The target is a DUF371 domain-containing protein from a Halobacteriales archaeon.

Target sequence: MKYSNELGYLSYGFNSFERKIPLTYSLYAKLLLSFIVQYIENLVAYGDPNVTANHSSTLEITTDSYLTPSGDCIVGISSNRSPSIFSNDFIAACQTKNAKITAKLSVGSHEQYIFGRGHPDLTFKSTNSAVIRTSSYVDDRTIMINSDTAAKNLNRNIISLLQNGNKISVRLTVL

Starting minibinder sequence: NELSDEEIGNLNLDQLEVYVYRLQRAFRRRMRRRRREDEGFTDEDEARAKAEMIRLLLRIFAIHARGQEELARRRRRQ

In silico complex, binder last:
Amino acid sequence: MKYSNELGYLSYGFNSFERKIPLTYSLYAKLLLSFIVQYIENLVAYGDPNVTANHSSTLEITTDSYLTPSGDCIVGISSNRSPSIFSNDFIAACQTKNAKITAKLSVGSHEQYIFGRGHPDLTFKSTNSAVIRTSSYVDDRTIMINSDTAAKNLNRNIISLLQNGNKISVRLTVL
Amino acid sequence: NELSDEEIGNLNLDQLEVYVYRLQRAFRRRMRRRRREDEGFTDEDEARAKAEMIRLLLRIFAIHARGQEELARRRRRQ
Repeated sequence: MKYSNELGYLSYGFNSFERKIPLTYSLYAKLLLSFIVQYIENLVAYGDPNVTANHSSTLEITTDSYLTPSGDCIVGISSNRSPSIFSNDFIAACQTKNAKITAKLSVGSHEQYIFGRGHPDLTFKSTNSAVIRTSSYVDDRTIMINSDTAAKNLNRNIISLLQNGNKISVRLTVL
Repeated sequence: NELSDEEIGNLNLDQLEVYVYRLQRAFRRRMRRRRREDEGFTDEDEARAKAEMIRLLLRIFAIHARGQEELARRRRRQ
């Protein structure tokens, strides 16, 4: 980021004259955008022929690029993000007592919503996995507890698409 | 702690950022309270409140931009 001069402009040269964007307007845009999109985290992962989604108490998205049939909670691999890089504001909101967390899963034209809770003990330290749990157990991978949904509860049409390697988008919202 | 238009116009960038984040935090706290305690508070009501907050932020930015232009003009005259 180019530091401002006395006039507070960001500058770039492209044609016969220089175009400048005031640094104040860059801050205004940042502040407005942070208001519009806060309390939401998005991640993208992919299915795999070995997705079974039979686990009765958890659902997992991982950054690992492989999946064996024994990983029956995993519904997405090669995730572009892990809990450790979620924004501090999102994490803090999830750590409040009574926080309500929603996960929207999208695969092709199919969507499924998952509802659960936050907890003060959530750490969001995992660099590898995001885990939704129907129990109240918390570890570094846990992003939601008391979920109404585990891997076995997902729509089987979604699981079929994931077995073909299709993209899964996850939008997390906290209230 | 609402600031006057003159006070807003005189904020430096760090001060403006702190002020706006405080307003945003207060807004989010109000929305959580309304959802929890007001049975008649709908998604449409929340969307309307968000639009009002966006308008307030845009007004604050306009006031700040005018104030900064005035400060710059005074410096050029000195």

All structures and binding effects here are computed predictions that only experiments could confirm.

## Candidate 1

Problem: With methionine in place of Arg35, does the binder bind worse than the starting design?

Solution: No, it is predicted to bind far better, and becomes the current lead. The arginine has no steady contact, whereas methionine lies against target Tyr113 and Phe115, whose rings probably suit its flexible, nonpolar chain. Binder Arg36 also gains contact with target Phe115 and a salt bridge to Asp148, while binder Gln24 adds a hydrogen bond to target Ser34.

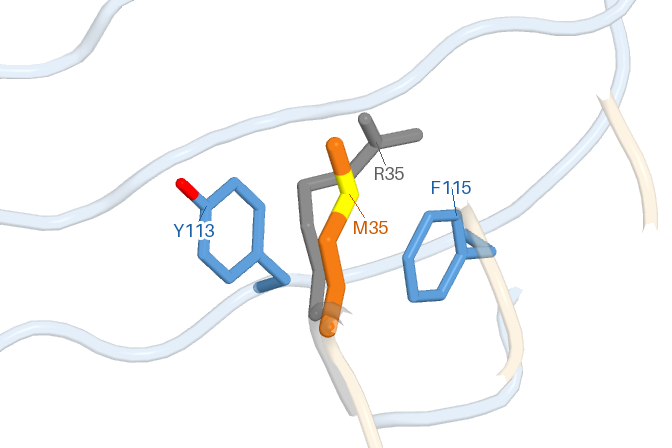
Methionine (orange) in place of binder Arg35 (gray), with target Tyr113 and Phe115 (blue). Dashes in these pictures mark polar contacts in a single prediction; some don't hold up in repeat predictions, and the text doesn't count them.

## Candidate 2

Problem: True or false: glutamine in place of Arg32, glutamate in place of Arg36 and aspartate in place of Glu69 would cost the binder some binding.

Solution: True, predicted binding falls, and the lead stands. Binder position 32 loses target Lys100, and position 36 loses its salt bridge to target Asp148, which may repel glutamate. Binder position 69 has no steady contact either way. The edits' effects cannot be separated.

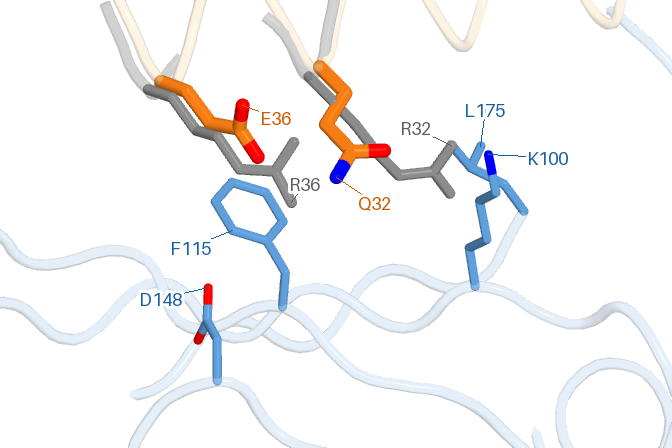
Glutamine and glutamate in place of binder Arg32 and Arg36, with target Lys100, Phe115 and Asp148.

## Candidate 3

Problem: Is glutamate in place of binder Gln24 predicted to strengthen or weaken binding?

Solution: It is predicted to weaken it greatly, and is dropped. Both side chains touch target Phe35, but only glutamine hydrogen-bonds to target Ser34 and the Leu31 backbone. Charged glutamate cannot donate a hydrogen bond, which probably explains the loss.

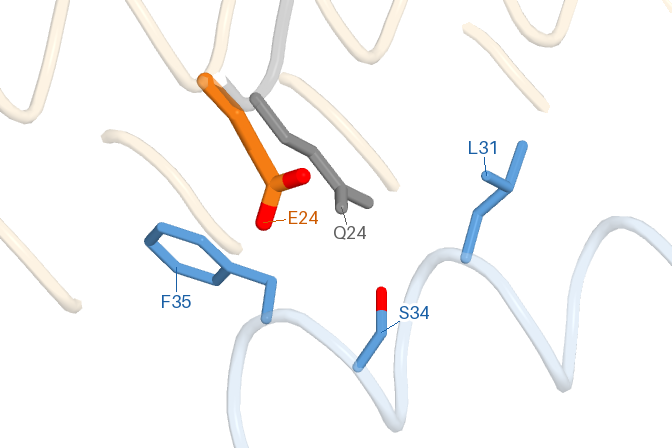
Glutamate in place of binder Gln24, with target Leu31, Ser34 and Phe35.

## Candidate 4

Problem: With leucine in place of Phe27, does the binder bind worse than the current lead?

Solution: Yes, it is predicted to be worse, so phenylalanine stays. Leucine still touches target Phe35, but may fit that ring less well than another aromatic does. Binder Gln24 also loses its hydrogen bond to target Ser34.

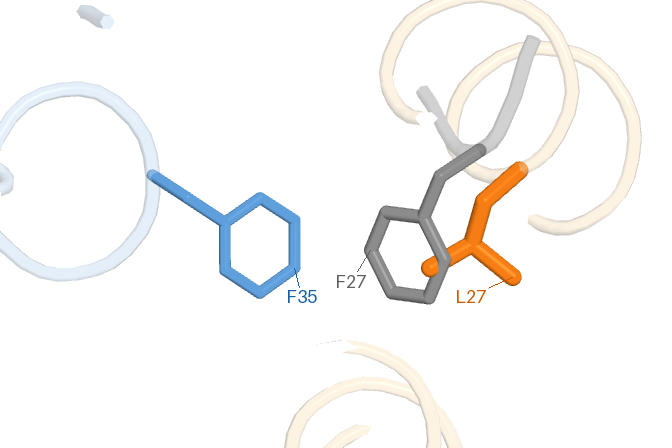
Leucine in place of binder Phe27, with target Phe35.

## Candidate 5

Problem: True or false: glutamate in place of Gln24, arginine in place of Met35 and tyrosine in place of Lys50 would cost the binder some binding.

Solution: True, predicted binding falls sharply, and none is kept. Binder position 24 loses its hydrogen bonds, and position 35 leaves target Tyr113 and Phe115. Candidates 1 and 3 suggest that both losses matter. Binder Tyr50 gains a hydrogen bond to target Gln38, but its separate value is unknown.

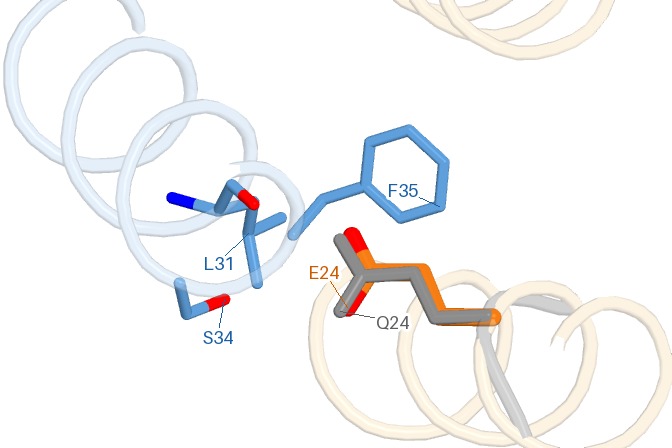
Glutamate in place of binder Gln24, with target Leu31, Ser34 and Phe35.

## Candidate 6

Problem: Is isoleucine in place of binder Leu13 predicted to strengthen or weaken binding?

Solution: Neither; predicted binding stays about the same, and leucine remains. Isoleucine keeps target Leu27 but loses Leu23 and Thr24, suggesting that this patch tolerates a different nonpolar shape.

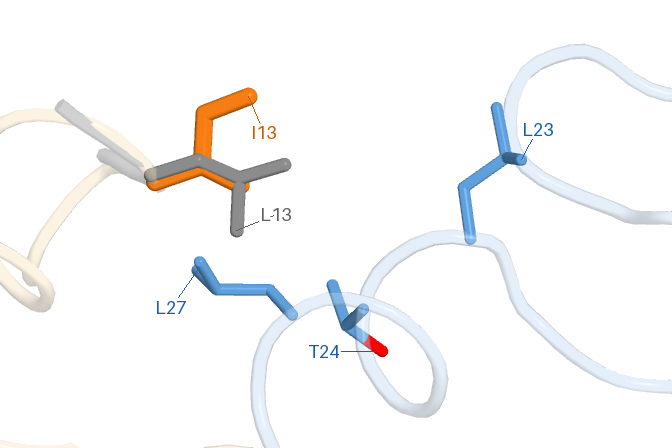
Isoleucine in place of binder Leu13, with target Leu23, Thr24 and Leu27.

## Candidate 7

Problem: With tryptophan in place of Ile54, does the binder bind worse than the current lead?

Solution: Yes, modelled binding is worse, and the edit is dropped. Both residues touch target Leu32, Phe35 and Ile36, and nearby binder residues even gain contact with that leucine. The contacts do not explain the loss, though the bulky ring may fit awkwardly.

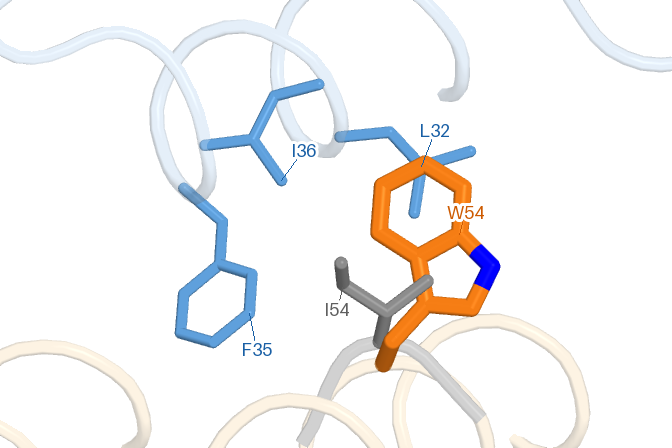
Tryptophan in place of binder Ile54, with target Leu32, Phe35 and Ile36.

## Candidate 8

Problem: True or false: phenylalanine in place of Arg32 would cost the binder some binding.

Solution: False; it gains predicted binding and becomes the current lead. The ring keeps target Lys100 and Phe115 and adds Thr102 and Leu175. Broader packing, without a positive charge beside the lysine, plausibly outweighs a lost salt bridge between binder Asp43 and target Arg171.

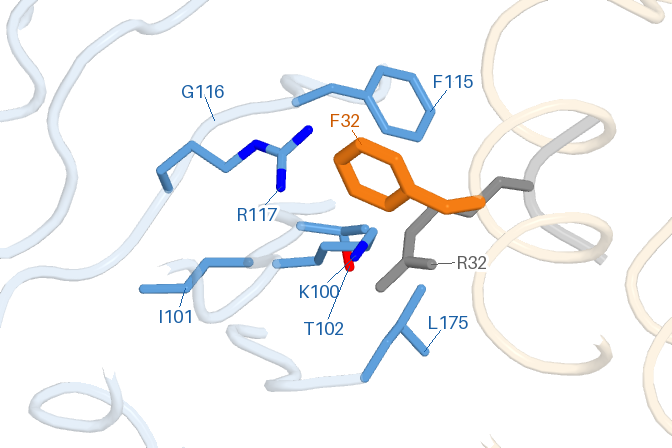
Phenylalanine in place of binder Arg32, with target residues including Lys100, Thr102, Phe115 and Leu175.

## Candidate 9

Problem: Are arginine in place of binder Tyr21, tyrosine in place of Glu46 and threonine in place of Ile54 predicted to strengthen or weaken binding?

Solution: They are predicted to strengthen it, and all three enter the current lead. Binder Tyr46 reaches target Leu175, where glutamate has no steady contact. Binder Asp43 regains its salt bridge, and binder Lys50 hydrogen-bonds to the target's Phe35 backbone.

These gains may offset apparent costs: binder Arg21 keeps target Leu31 but sits near the like-charged Lys30, and binder Thr54 only grazes the target. No single edit can take the credit.

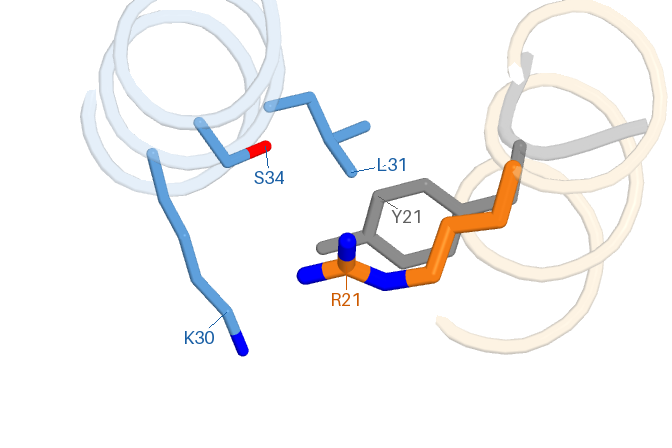
Arginine in place of binder Tyr21, with target Lys30, Leu31 and Ser34.

## Candidate 10

Problem: With glutamine in place of Arg29, does the binder bind worse than the current lead?

Solution: No, it is predicted to be equivalent, and is not adopted. Arginine only brushes target Lys100, while glutamine rests against it and forms a hydrogen bond. That bond may merely replace one with water.

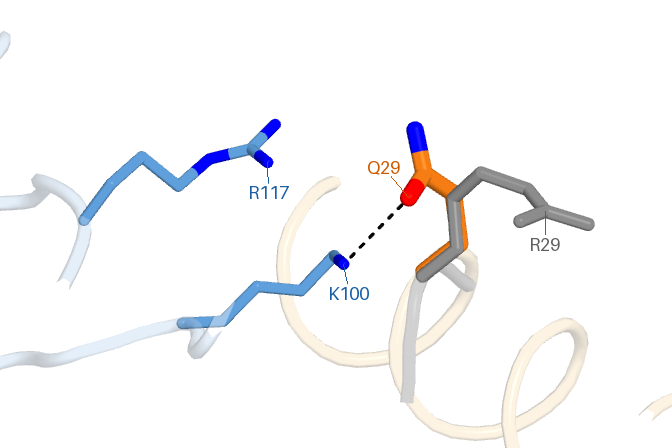
Glutamine in place of binder Arg29, with target Lys100 and Arg117.

## Candidate 11

Problem: True or false: glutamine in place of Met35 would cost the binder some binding.

Solution: True, the predicted loss is large, so methionine stays. Glutamine keeps target Phe115 but loses Tyr113 and Leu175, and binder Phe32 loses target Thr102. Since glutamine and methionine are similar in size, nonpolar character is probably what counts here.

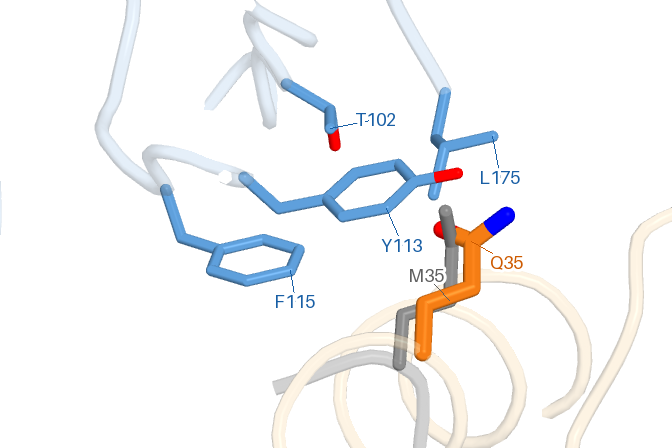
Glutamine in place of binder Met35, with target Thr102, Tyr113, Phe115 and Leu175.

## Candidate 12

Problem: Are asparagines in place of binder Arg28 and Thr54, with tyrosine in place of Leu57, predicted to strengthen or weaken binding?

Solution: They are predicted to weaken it greatly, and the lead stands. Binder positions 28 and 57 still touch target Leu175 and Phe35 respectively, and position 54 remains marginal. Binder Met35 loses target Leu175 and binder Lys50 loses target Ile36, but the contacts single out no edit.

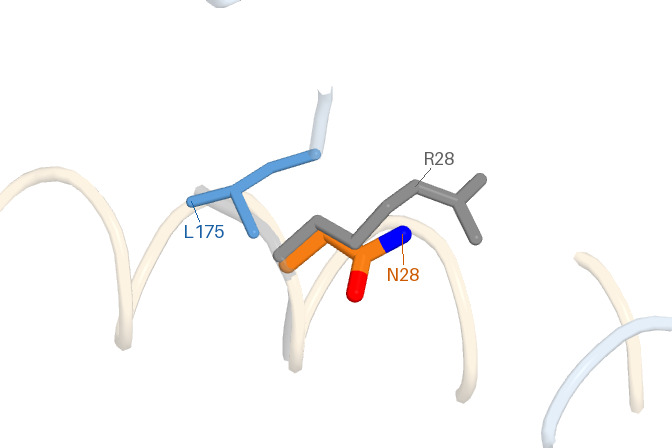
Asparagine in place of binder Arg28, with target Leu175.

## Candidate 13

Problem: With glutamate in place of Arg21, histidine in place of Phe32 and methionine in place of Phe61, does the binder bind worse than the current lead?

Solution: Yes, it is predicted to be far worse, and is discarded. Glutamate removes the like-charge pairing but nearly loses target Leu31. Histidine loses target Lys100 and Thr102, and methionine trades target Leu31 for Leu32. Poorer nonpolar packing may be the shared cause.

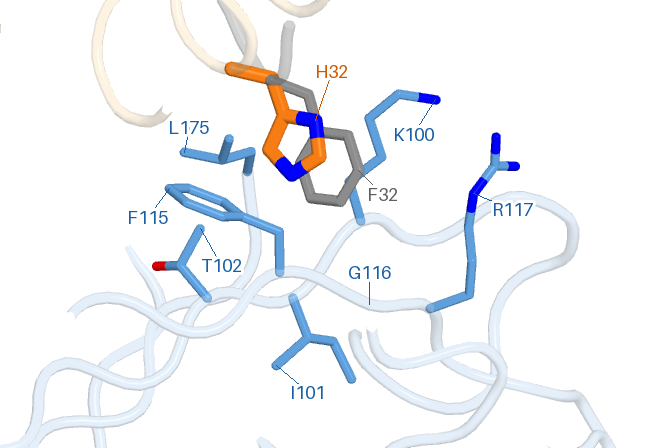
Histidine in place of binder Phe32, with target residues including Lys100, Thr102, Phe115 and Leu175.

## Candidate 14

Problem: True or false: leucine in place of Tyr46 would cost the binder some binding.

Solution: False; predicted binding is retained, though the lead keeps tyrosine. Contact with target Leu175 disappears, as does binder Lys50's hydrogen bond to the target backbone, so neither seems essential.

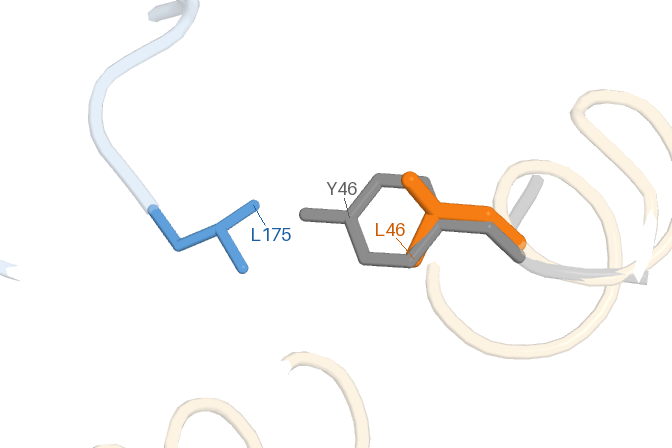
Leucine in place of binder Tyr46, with target Leu175.

## Candidate 15

Problem: Is arginine in place of binder Phe32 predicted to strengthen or weaken binding?

Solution: It is predicted to weaken it greatly, so phenylalanine stays. Arginine holds only target Phe115, losing Lys100, Thr102 and Leu175. Binder Met35 and Tyr46 also lose that leucine, suggesting that the ring supports the surrounding packing.

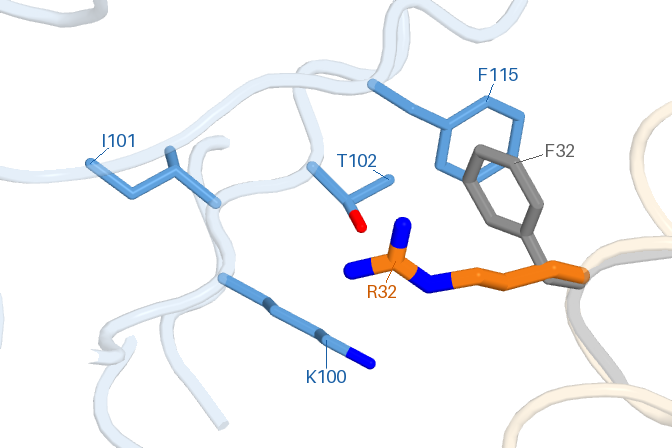
Arginine in place of binder Phe32, with target Lys100, Ile101, Thr102 and Phe115.

## Candidate 16

Problem: With threonine in place of Arg36, does the binder bind worse than the current lead?

Solution: Yes, computed binding is worse, so arginine stays. Both touch target Phe115, so the contacts leave this unexplained. Longer-range attraction between arginine and target Asp148 is one possibility.

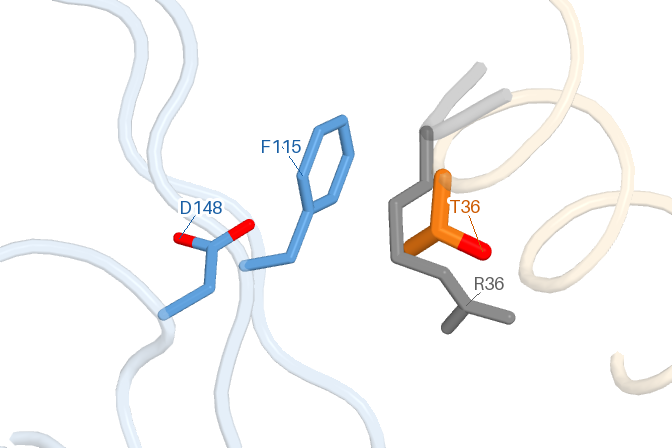
Threonine in place of binder Arg36, with target Phe115 and Asp148.

## What the predictions favor

The best design is candidate 9, predicted to bind far better than the start, with a confidently modelled interface. Its new residues are Arg21, Phe32, Met35, Tyr46 and Thr54.

Final sequence: NELSDEEIGNLNLDQLEVYVRRLQRAFRRRMFRRMREDEGFTDEDYARAKAEMTRLLLRIFAIHARGQEELARRRRRQ

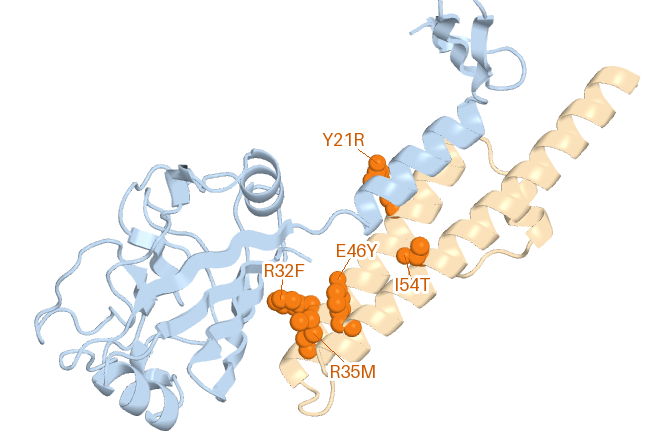
The final complex, with the target pale blue, the binder pale orange and side chains changed from the start as orange spheres.

Against the target's strands, around Tyr113 and Phe115, the predictions favor nonpolar binder residues, phenylalanine at 32 and methionine at 35, with arginine beside them at 36. Along the target's helix, around Leu31 and Phe35, they favor hydrogen-bonding glutamine at binder position 24 and an aromatic ring at 27. Binder positions 13, 29 and 46 tolerate the replacements tried.

The single edits to avoid in the binder, on these predictions, are glutamate at 24, arginine at 32, and arginine or glutamine at 35, with smaller penalties for leucine at 27, threonine at 36 and tryptophan at 54.